The binder covers a largely helical face of carboxymuconolactone decarboxylase from Sphingomonadales. This surface joins helices near the start of the target chain to a later helix and its adjoining glycine-containing loop. All structures and binding outcomes described here come from computation, not experiment.

Target sequence: MPRVHVPDEHQHDPSAYVWTAYAPEIGAAAANYSRTVYERSTLSLREMEAARIRTADINGCKLCLGMRAARDLPGHLERSGGDPSIAVTARSGDTPPPDEAFYEAVRNGDPEGLLSERERLLVEYADRFGSAPKSMDEDEPFWAQMHAAFSDAEIVDATFSIGSWVALGRLTHILDLDGVCMPTFADAAE

Starting binder sequence: NKKGSGKISAFGLFTRLADYFAVVRDAKKAGRKVTEEEAQALLDQVAADFSNPKQREKALGAAREKLENPDADPIELSEKYAQ

Backbone model:
């Protein structure tokens, strides 16, 4: 049950109500931050999903954990007034989308080594950003690996992207907005 | 350009237009009206923000109505024009 009031007629999308009803200009800025990350990040689709899913797992956001960028992002961007043609899903071409083994590896520590070095580093970065940011303060070996794998622009991009998922996914979980938006998979059994 | 569906939720329309709605609201709170030149510049920016023609038409409709009626509720405008 949401931690703030959501009228019965808005229970189908409590996040949309909560972001517009109480602090609409702050909610708009947050939505635009998220939209810009999805439109403008230069991460690959697998790289984005590695960092995003690791962050969603830390936040406990069930809606976020169930999302798949290849499936969901084009429609989400269009509904948000964005442009799916410039996003990572359009840049991926014929590359197969991340499969469920990939999503499981991101959450389970990748025991079979399915992740690339860049993807593994992004999972670690997202994990420490979300759970233990001070652990990175003097970790020169980690930063050496990051700078060997990523440019400064890519690091800043990844940092802003992870920051958006921490802020918005954690907000969604803390206000209990994701429990009502759970998918219609049970209904789709028809 | 390939046509998108032109679908945009009221939430998406509002969040894309929020800063433009605020310009109109803030002018009114300051006791002044947005000039015709400021209004046209605002509408030009709204048009530039939306590459999809159907979304652009909806956004321009909402922005024009807000300019004509600065007291209009931006959420209600976004609901009206998103349909």
């Amino acid at each position: 049950m949401p931690r703030v009031h959501v009228p019965d007629e808005h229970q189908h999308d409590p996040s949309a109500y909560v972001w517009t009803a109480y602090a609409p200009e702050i909610g708009a800025a947050a939505a635009n931050y998220s939209r810009t990350v999805y439109e403008r990040s230069t991460l690959s689709l697998r790289e984005m999903e590695a960092a995003r899913i690791r962050t969603a797992d830390i936040n406990g956001c069930k809606l976020c954990l169930g999302m798949r960028a290849a499936r969901d992002l084009p429609g989400h961007l269009e509904r948000s007034g964005g442009d799916p043609s410039i996003a990572v899903t359009a840049r991926s071409g014929d590359t197969p989308p991340p499969d469920e083994a990939f999503y499981e590896a991101v959450r389970n520590g990748d025991p079979e080594g399915l992740l690339s070095e860049r993807e593994r580093l992004l999972v670690e970065y997202a994990d420490r950003f979300g759970s233990a940011p001070k652990s990175m303060d003097e970790d020169e070996p980690f930063w050496a690996q990051m700078h060997a794998a990523f440019s400064d622009a890519e690091i800043v991009d990844a940092t802003f992207s992870i920051g958006s998922w921490v802020a918005l996914g954690r907000l969604t979980h803390i206000l209990d907005l994701d429990g009502v938006c759970m998918p219609t998979f049970a209904d789709a059994a028809e | 350009n390939k046509k998108g569906s032109g679908k945009i939720s009221a939430f998406g329309l509002f969040t894309r237009l929020a800063d433009y709605f605020a310009v109109v609201r803030d002018a009114k709170k300051a006791g002044r009206k947005v000039t015709e030149e400021e209004a046209q510049a605002l509408l030009d920016q709204v048009a530039a923000d939306f590459s999809n023609p159907k979304q652009r038409e909806k956004a321009l409709g909402a922005a024009r109505e807000k300019l004509e009626n600065p007291d209009a509720d931006p959420i209600e405008l976004s609901e009206k024009y998103a349909q």

Each step mutates the running best and is compared with it. Mutations carry forward only when they produce a new running best.

The first step changes phenylalanine 11 to isoleucine and arginine 16 to proline, and predicted affinity falls sharply. Both sit in the binder's first helix, where Phe11 rests against the target's Ala16, Trp19, Thr20 and Ala31, and Arg16 hydrogen-bonds to the backbone of target Gly81. The variant cannot be placed reliably on the target. Losing the ring and straining the helix with proline are both plausible causes.

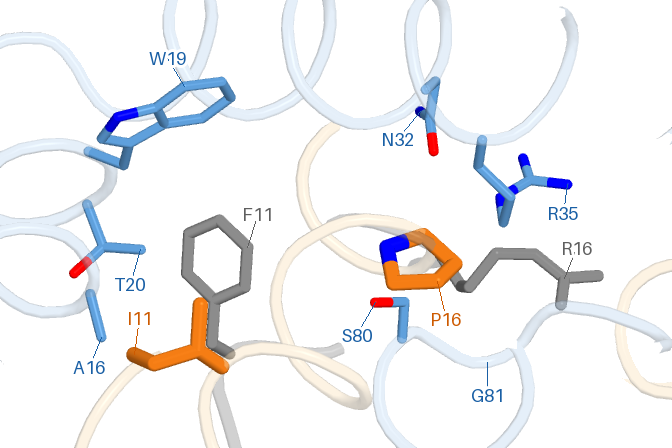
Phenylalanine 11 to isoleucine and arginine 16 to proline near target Trp19, Thr20, Arg35 and Gly81, with old side chains gray, new ones orange and target residues blue. The close-ups each come from a single predicted structure, whose polar contacts are dashed; some don't hold up in repeat predictions, and the text doesn't count them.

Next, glycine 12 to leucine makes predicted binding much weaker. This first-helix glycine only grazes the target's Arg79 and Ser80, and with leucine no dependable bound arrangement emerges. The helix probably passes too close to the target to accommodate a bulky side chain.

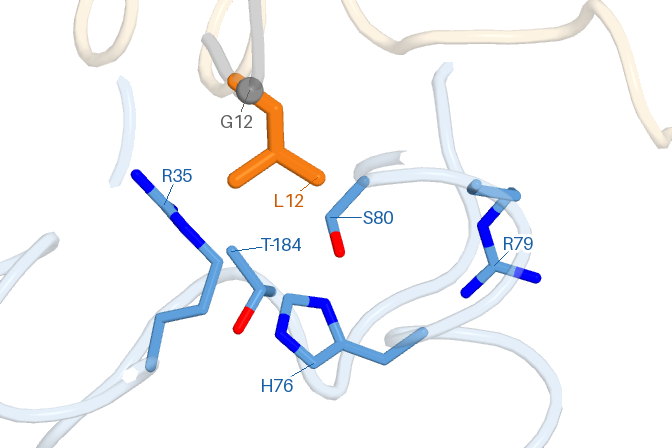
Glycine 12 to leucine beside target Arg79 and Ser80.

Changing glycine 4 to tyrosine and asparagine 52 to leucine is computed to be favorable. Both loop positions previously just brushed target Glu78. Tyr4 now lies against the target's Glu78 and Pro84, while Leu52 stays peripheral and binder Gln55 gains contact with target Gly81. An aromatic ring suits proline's nonpolar surface, although the mutations are not tested separately. This pair enters the running best.

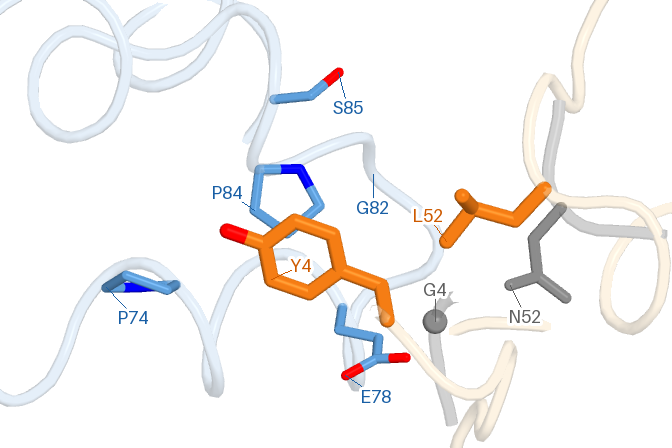
Glycine 4 to tyrosine and asparagine 52 to leucine near target Glu78, Gly82 and Pro84.

With phenylalanine 11 to leucine, predicted affinity falls. Leucine keeps the contact with target Trp19 but loses Ala16, Thr20 and Ala31, and binder Ser51 loses its hydrogen bond to target Asp83. Despite some new packing elsewhere, the smaller side chain seems unable to span this patch.

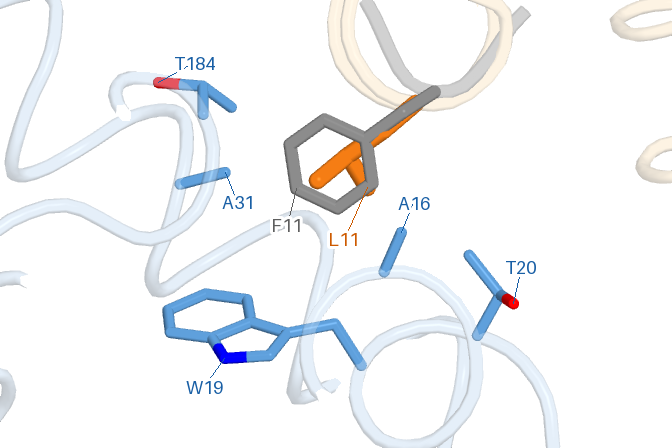
Phenylalanine 11 to leucine among target Ala16, Trp19, Thr20 and Ala31.

The following step combines phenylalanine 14 to serine, arginine 16 to glutamate and glutamine 55 to tyrosine, and predicted binding is far weaker. Phe14 had covered target Thr20 and Pro24, while Arg16 and Gln55, the latter in the third helix, donated hydrogen bonds to the target backbone. Glutamate might seem a good partner for nearby target Arg35, but it cannot donate such a bond. No reliable complex is obtained, so the cause stays unresolved.

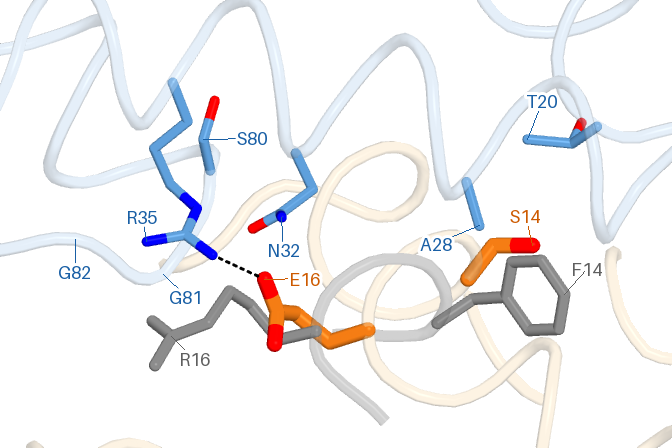
Arginine 16 to glutamate and phenylalanine 14 to serine near target Thr20, Arg35 and Gly81.

For arginine 16 to lysine, predicted binding is stronger. Lysine preserves the packing with target Arg35 and Gly81 and the hydrogen bond to the Gly81 backbone, while binder Thr15 gains a hydrogen bond to Arg35. The close approach of like charges disappears in this model but returns in later ones, so the slimmer side chain may matter more than reduced repulsion. Lys16 joins the running best.

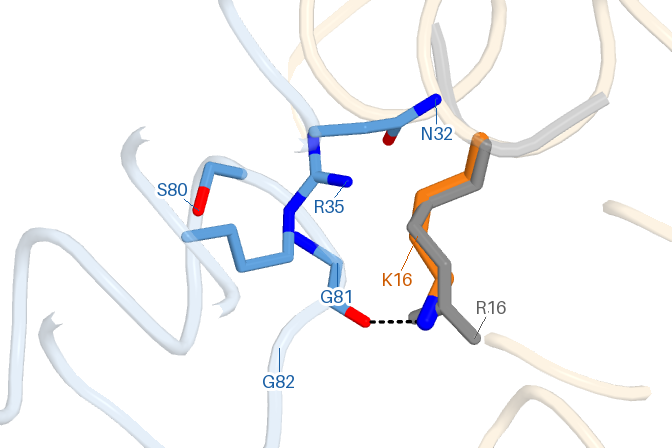
Arginine 16 to lysine near target Arg35 and Gly81.

Mutating tyrosine 4 to tryptophan, isoleucine 8 to leucine and serine 9 to phenylalanine is computed to be highly unfavorable. In this binder loop, Tyr4 met target Glu78 and Pro84, Ile8 met Gly81, and Ser9 hydrogen-bonded to the Arg79 backbone. The variant's placement is uncertain. Crowding and loss of the serine hydroxyl could each contribute.

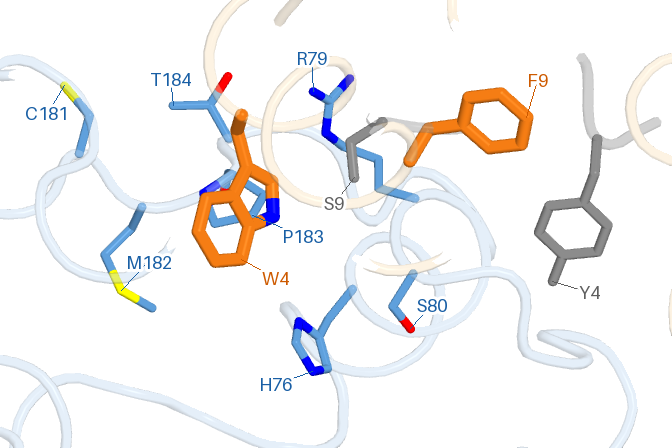
Tyrosine 4 to tryptophan and serine 9 to phenylalanine, laid onto the earlier design's pose near target His76, Arg79 and Ser80.

Alanine 10 to proline leaves predicted affinity essentially unchanged. Neither residue makes lasting contact with the target, and proline is often tolerated at the start of a helix, as here. The running best keeps alanine.

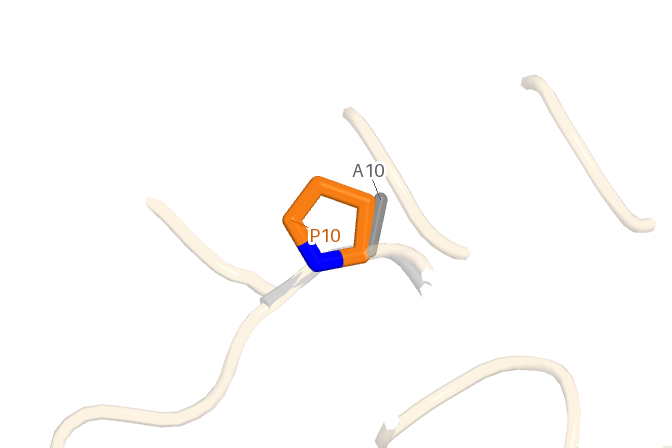
Alanine 10 to proline, with no target residue close enough to be drawn.

When tyrosine 4 goes to serine, lysine 16 to methionine and serine 51 to arginine, predicted affinity drops steeply. Ser4 hydrogen-bonds to target Glu78 but gives up Pro84. Met16 keeps its packing but loses the hydrogen bond to target Gly81. In the loop, Arg51 replaces a hydrogen bond to target Asp83 with a salt bridge. The new polar contacts apparently do not repay the combined losses.

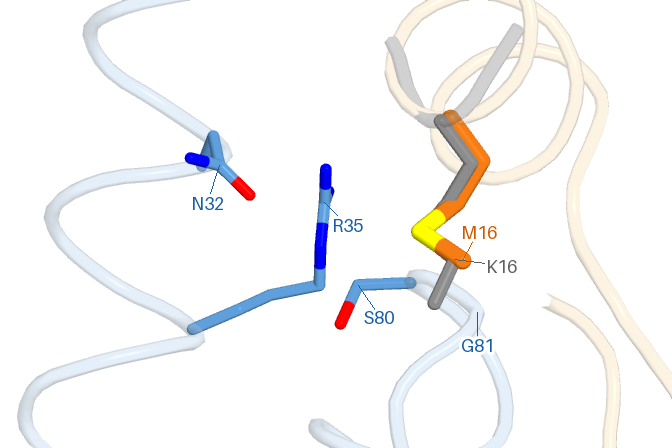
Lysine 16 to methionine near target Arg35 and Gly81.

Isoleucine 8 to threonine weakens predicted binding. Threonine trades nonpolar contact with target Gly81 for hydrogen bonds to the Arg79 and Gly81 backbone, and binder Ser51 and Leu52 lose packing. Polar groups must shed water to pair up, which may make this a poor exchange.

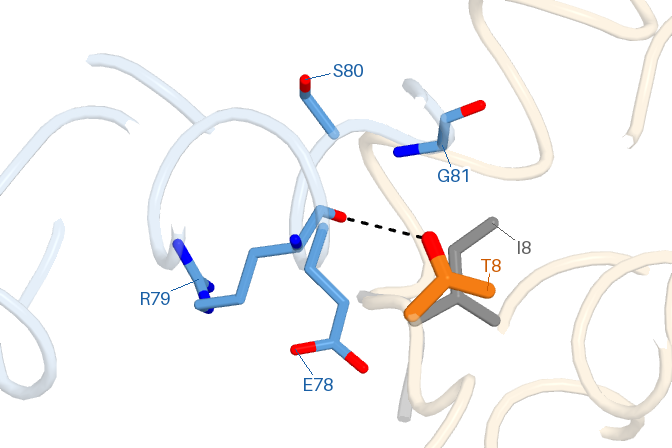
Isoleucine 8 to threonine beside target Arg79 and Gly81.

The next step changes phenylalanine 14 to threonine, tyrosine 20 to leucine and leucine 52 back to asparagine, and predicted affinity rises. Thr14 retains target Thr20 but releases Pro24, Asn52 gives up packing with target Glu78 and Pro84, and binder position 20 makes no steady contact either way. Elsewhere, the binder's Tyr4 shifts from target Glu78 to Ser85, Ser9 settles against Arg79 and Ala22 meets Glu25. These mixed changes do not clearly explain the gain or credit any one mutation. All three carry into the running best.

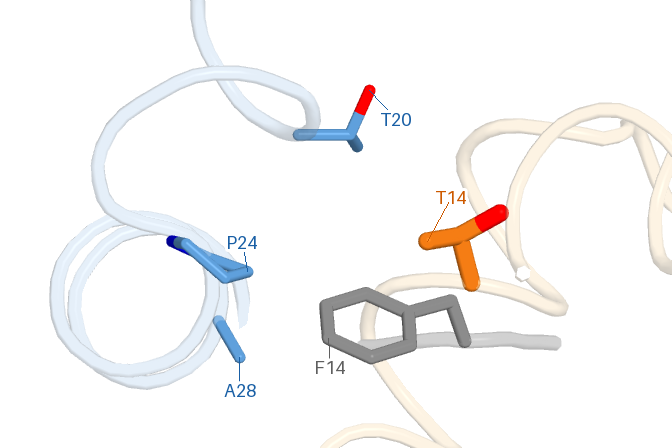
Phenylalanine 14 to threonine near target Thr20, Pro24 and Ala28.

Predicted binding becomes much weaker with lysine 16 to arginine, arginine 25 to aspartate and glutamate 79 to asparagine. Arg16 keeps the hydrogen bond to target Gly81 but packs less well there. Asp25, in the first helix, loses the salt bridge to target Glu25, and binder position 79, in the fourth helix, remains marginal to target His10. The broken salt bridge is a likely contributor, alongside a return to the less favored arginine.

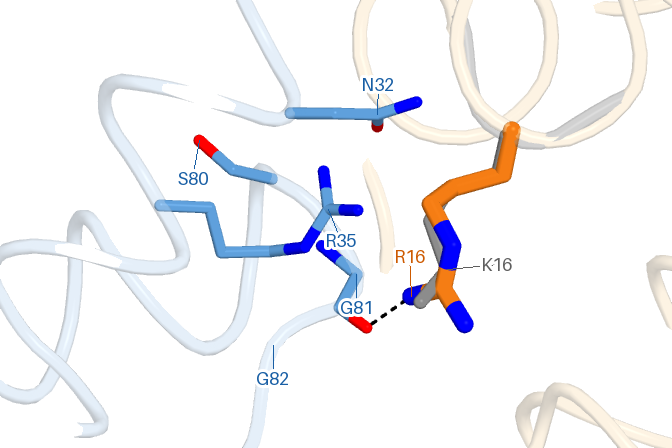
Lysine 16 to arginine near target Arg35 and Gly81.

Tyrosine 4 to leucine, isoleucine 8 to phenylalanine and phenylalanine 50 to methionine are together computed to be strongly unfavorable. Leu4 loses target Pro84 and Ser85, Phe8 still meets Gly81, and Met50 loses a faint loop contact with Gly81. The binder shifts, and its Lys16 and Ser51 lose their hydrogen bonds, suggesting that these loops help position the rest.

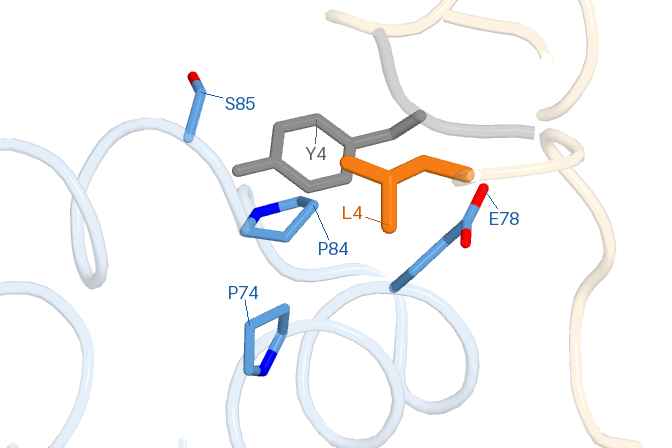
Tyrosine 4 to leucine near target Glu78, Pro84 and Ser85.

Phenylalanine 11 to histidine lowers predicted affinity. The smaller, more polar ring keeps target Ala16 and Trp19 but loses Thr20 and Ala31. Like leucine, it seems to cover too little of the patch.

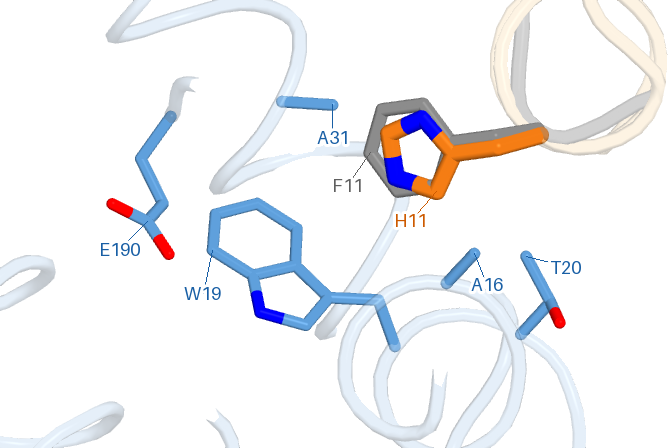
Phenylalanine 11 to histidine among target Ala16, Trp19, Thr20 and Ala31.

With glycine 6 to isoleucine and isoleucine 8 to leucine, predicted affinity falls a long way. Ile6 exchanges a backbone hydrogen bond to target Glu78 for packing, and Leu8 only skims Gly81. Binder Ser5 also loses its backbone bond to Glu78, and Tyr4 leaves target Pro84 and Ser85. The loop may need glycine's flexibility, isoleucine's shape, or both.

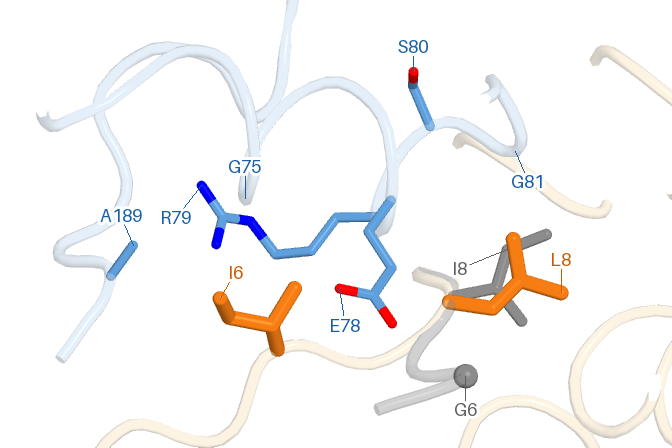
Isoleucine 8 to leucine and glycine 6 to isoleucine near target Glu78, Arg79 and Gly81.

The best design overall carries glycine 4 to tyrosine, phenylalanine 14 to threonine, arginine 16 to lysine and tyrosine 20 to leucine. Its interface is modelled with confidence, and its predicted binding is far stronger than that of the start.

Final binder sequence: NKKYSGKISAFGLTTKLADLFAVVRDAKKAGRKVTEEEAQALLDQVAADFSNPKQREKALGAAREKLENPDADPIELSEKYAQ

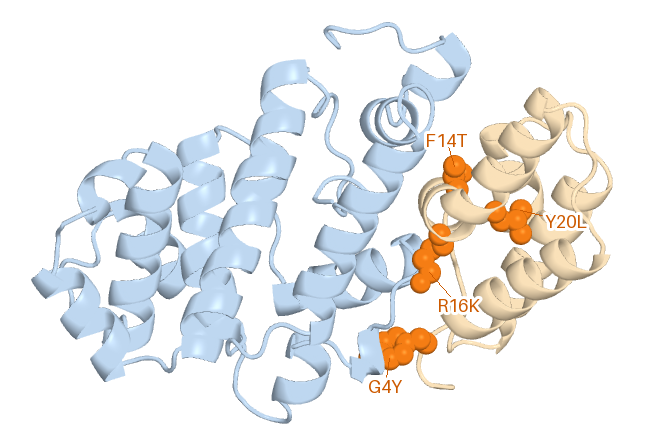
The final complex, with the target pale blue, the binder pale orange and side chains that differ from the start as orange spheres.

Against this target, the predictions favor phenylalanine at binder position 11 to span the patch around target Trp19, and glycine at 12. Around target Gly81, they favor nonpolar isoleucine at 8 and lysine at 16 as a hydrogen-bond donor. On evidence from combined mutations, they also favor tyrosine at 4 against target Pro84, small residues at 6 and 9 that hydrogen-bond to target Glu78 and Arg79, and arginine at 25 opposite target Glu25. The binder's Ser5, Thr15, Ser51, Gln55 and Ile75 round out the modelled interface, and position 14 needs no aromatic ring. The predictions argue against a smaller side chain at 11, bulk at 12, wholesale reshaping of the binder's first loop, and giving up nonpolar packing merely to add a hydrogen bond.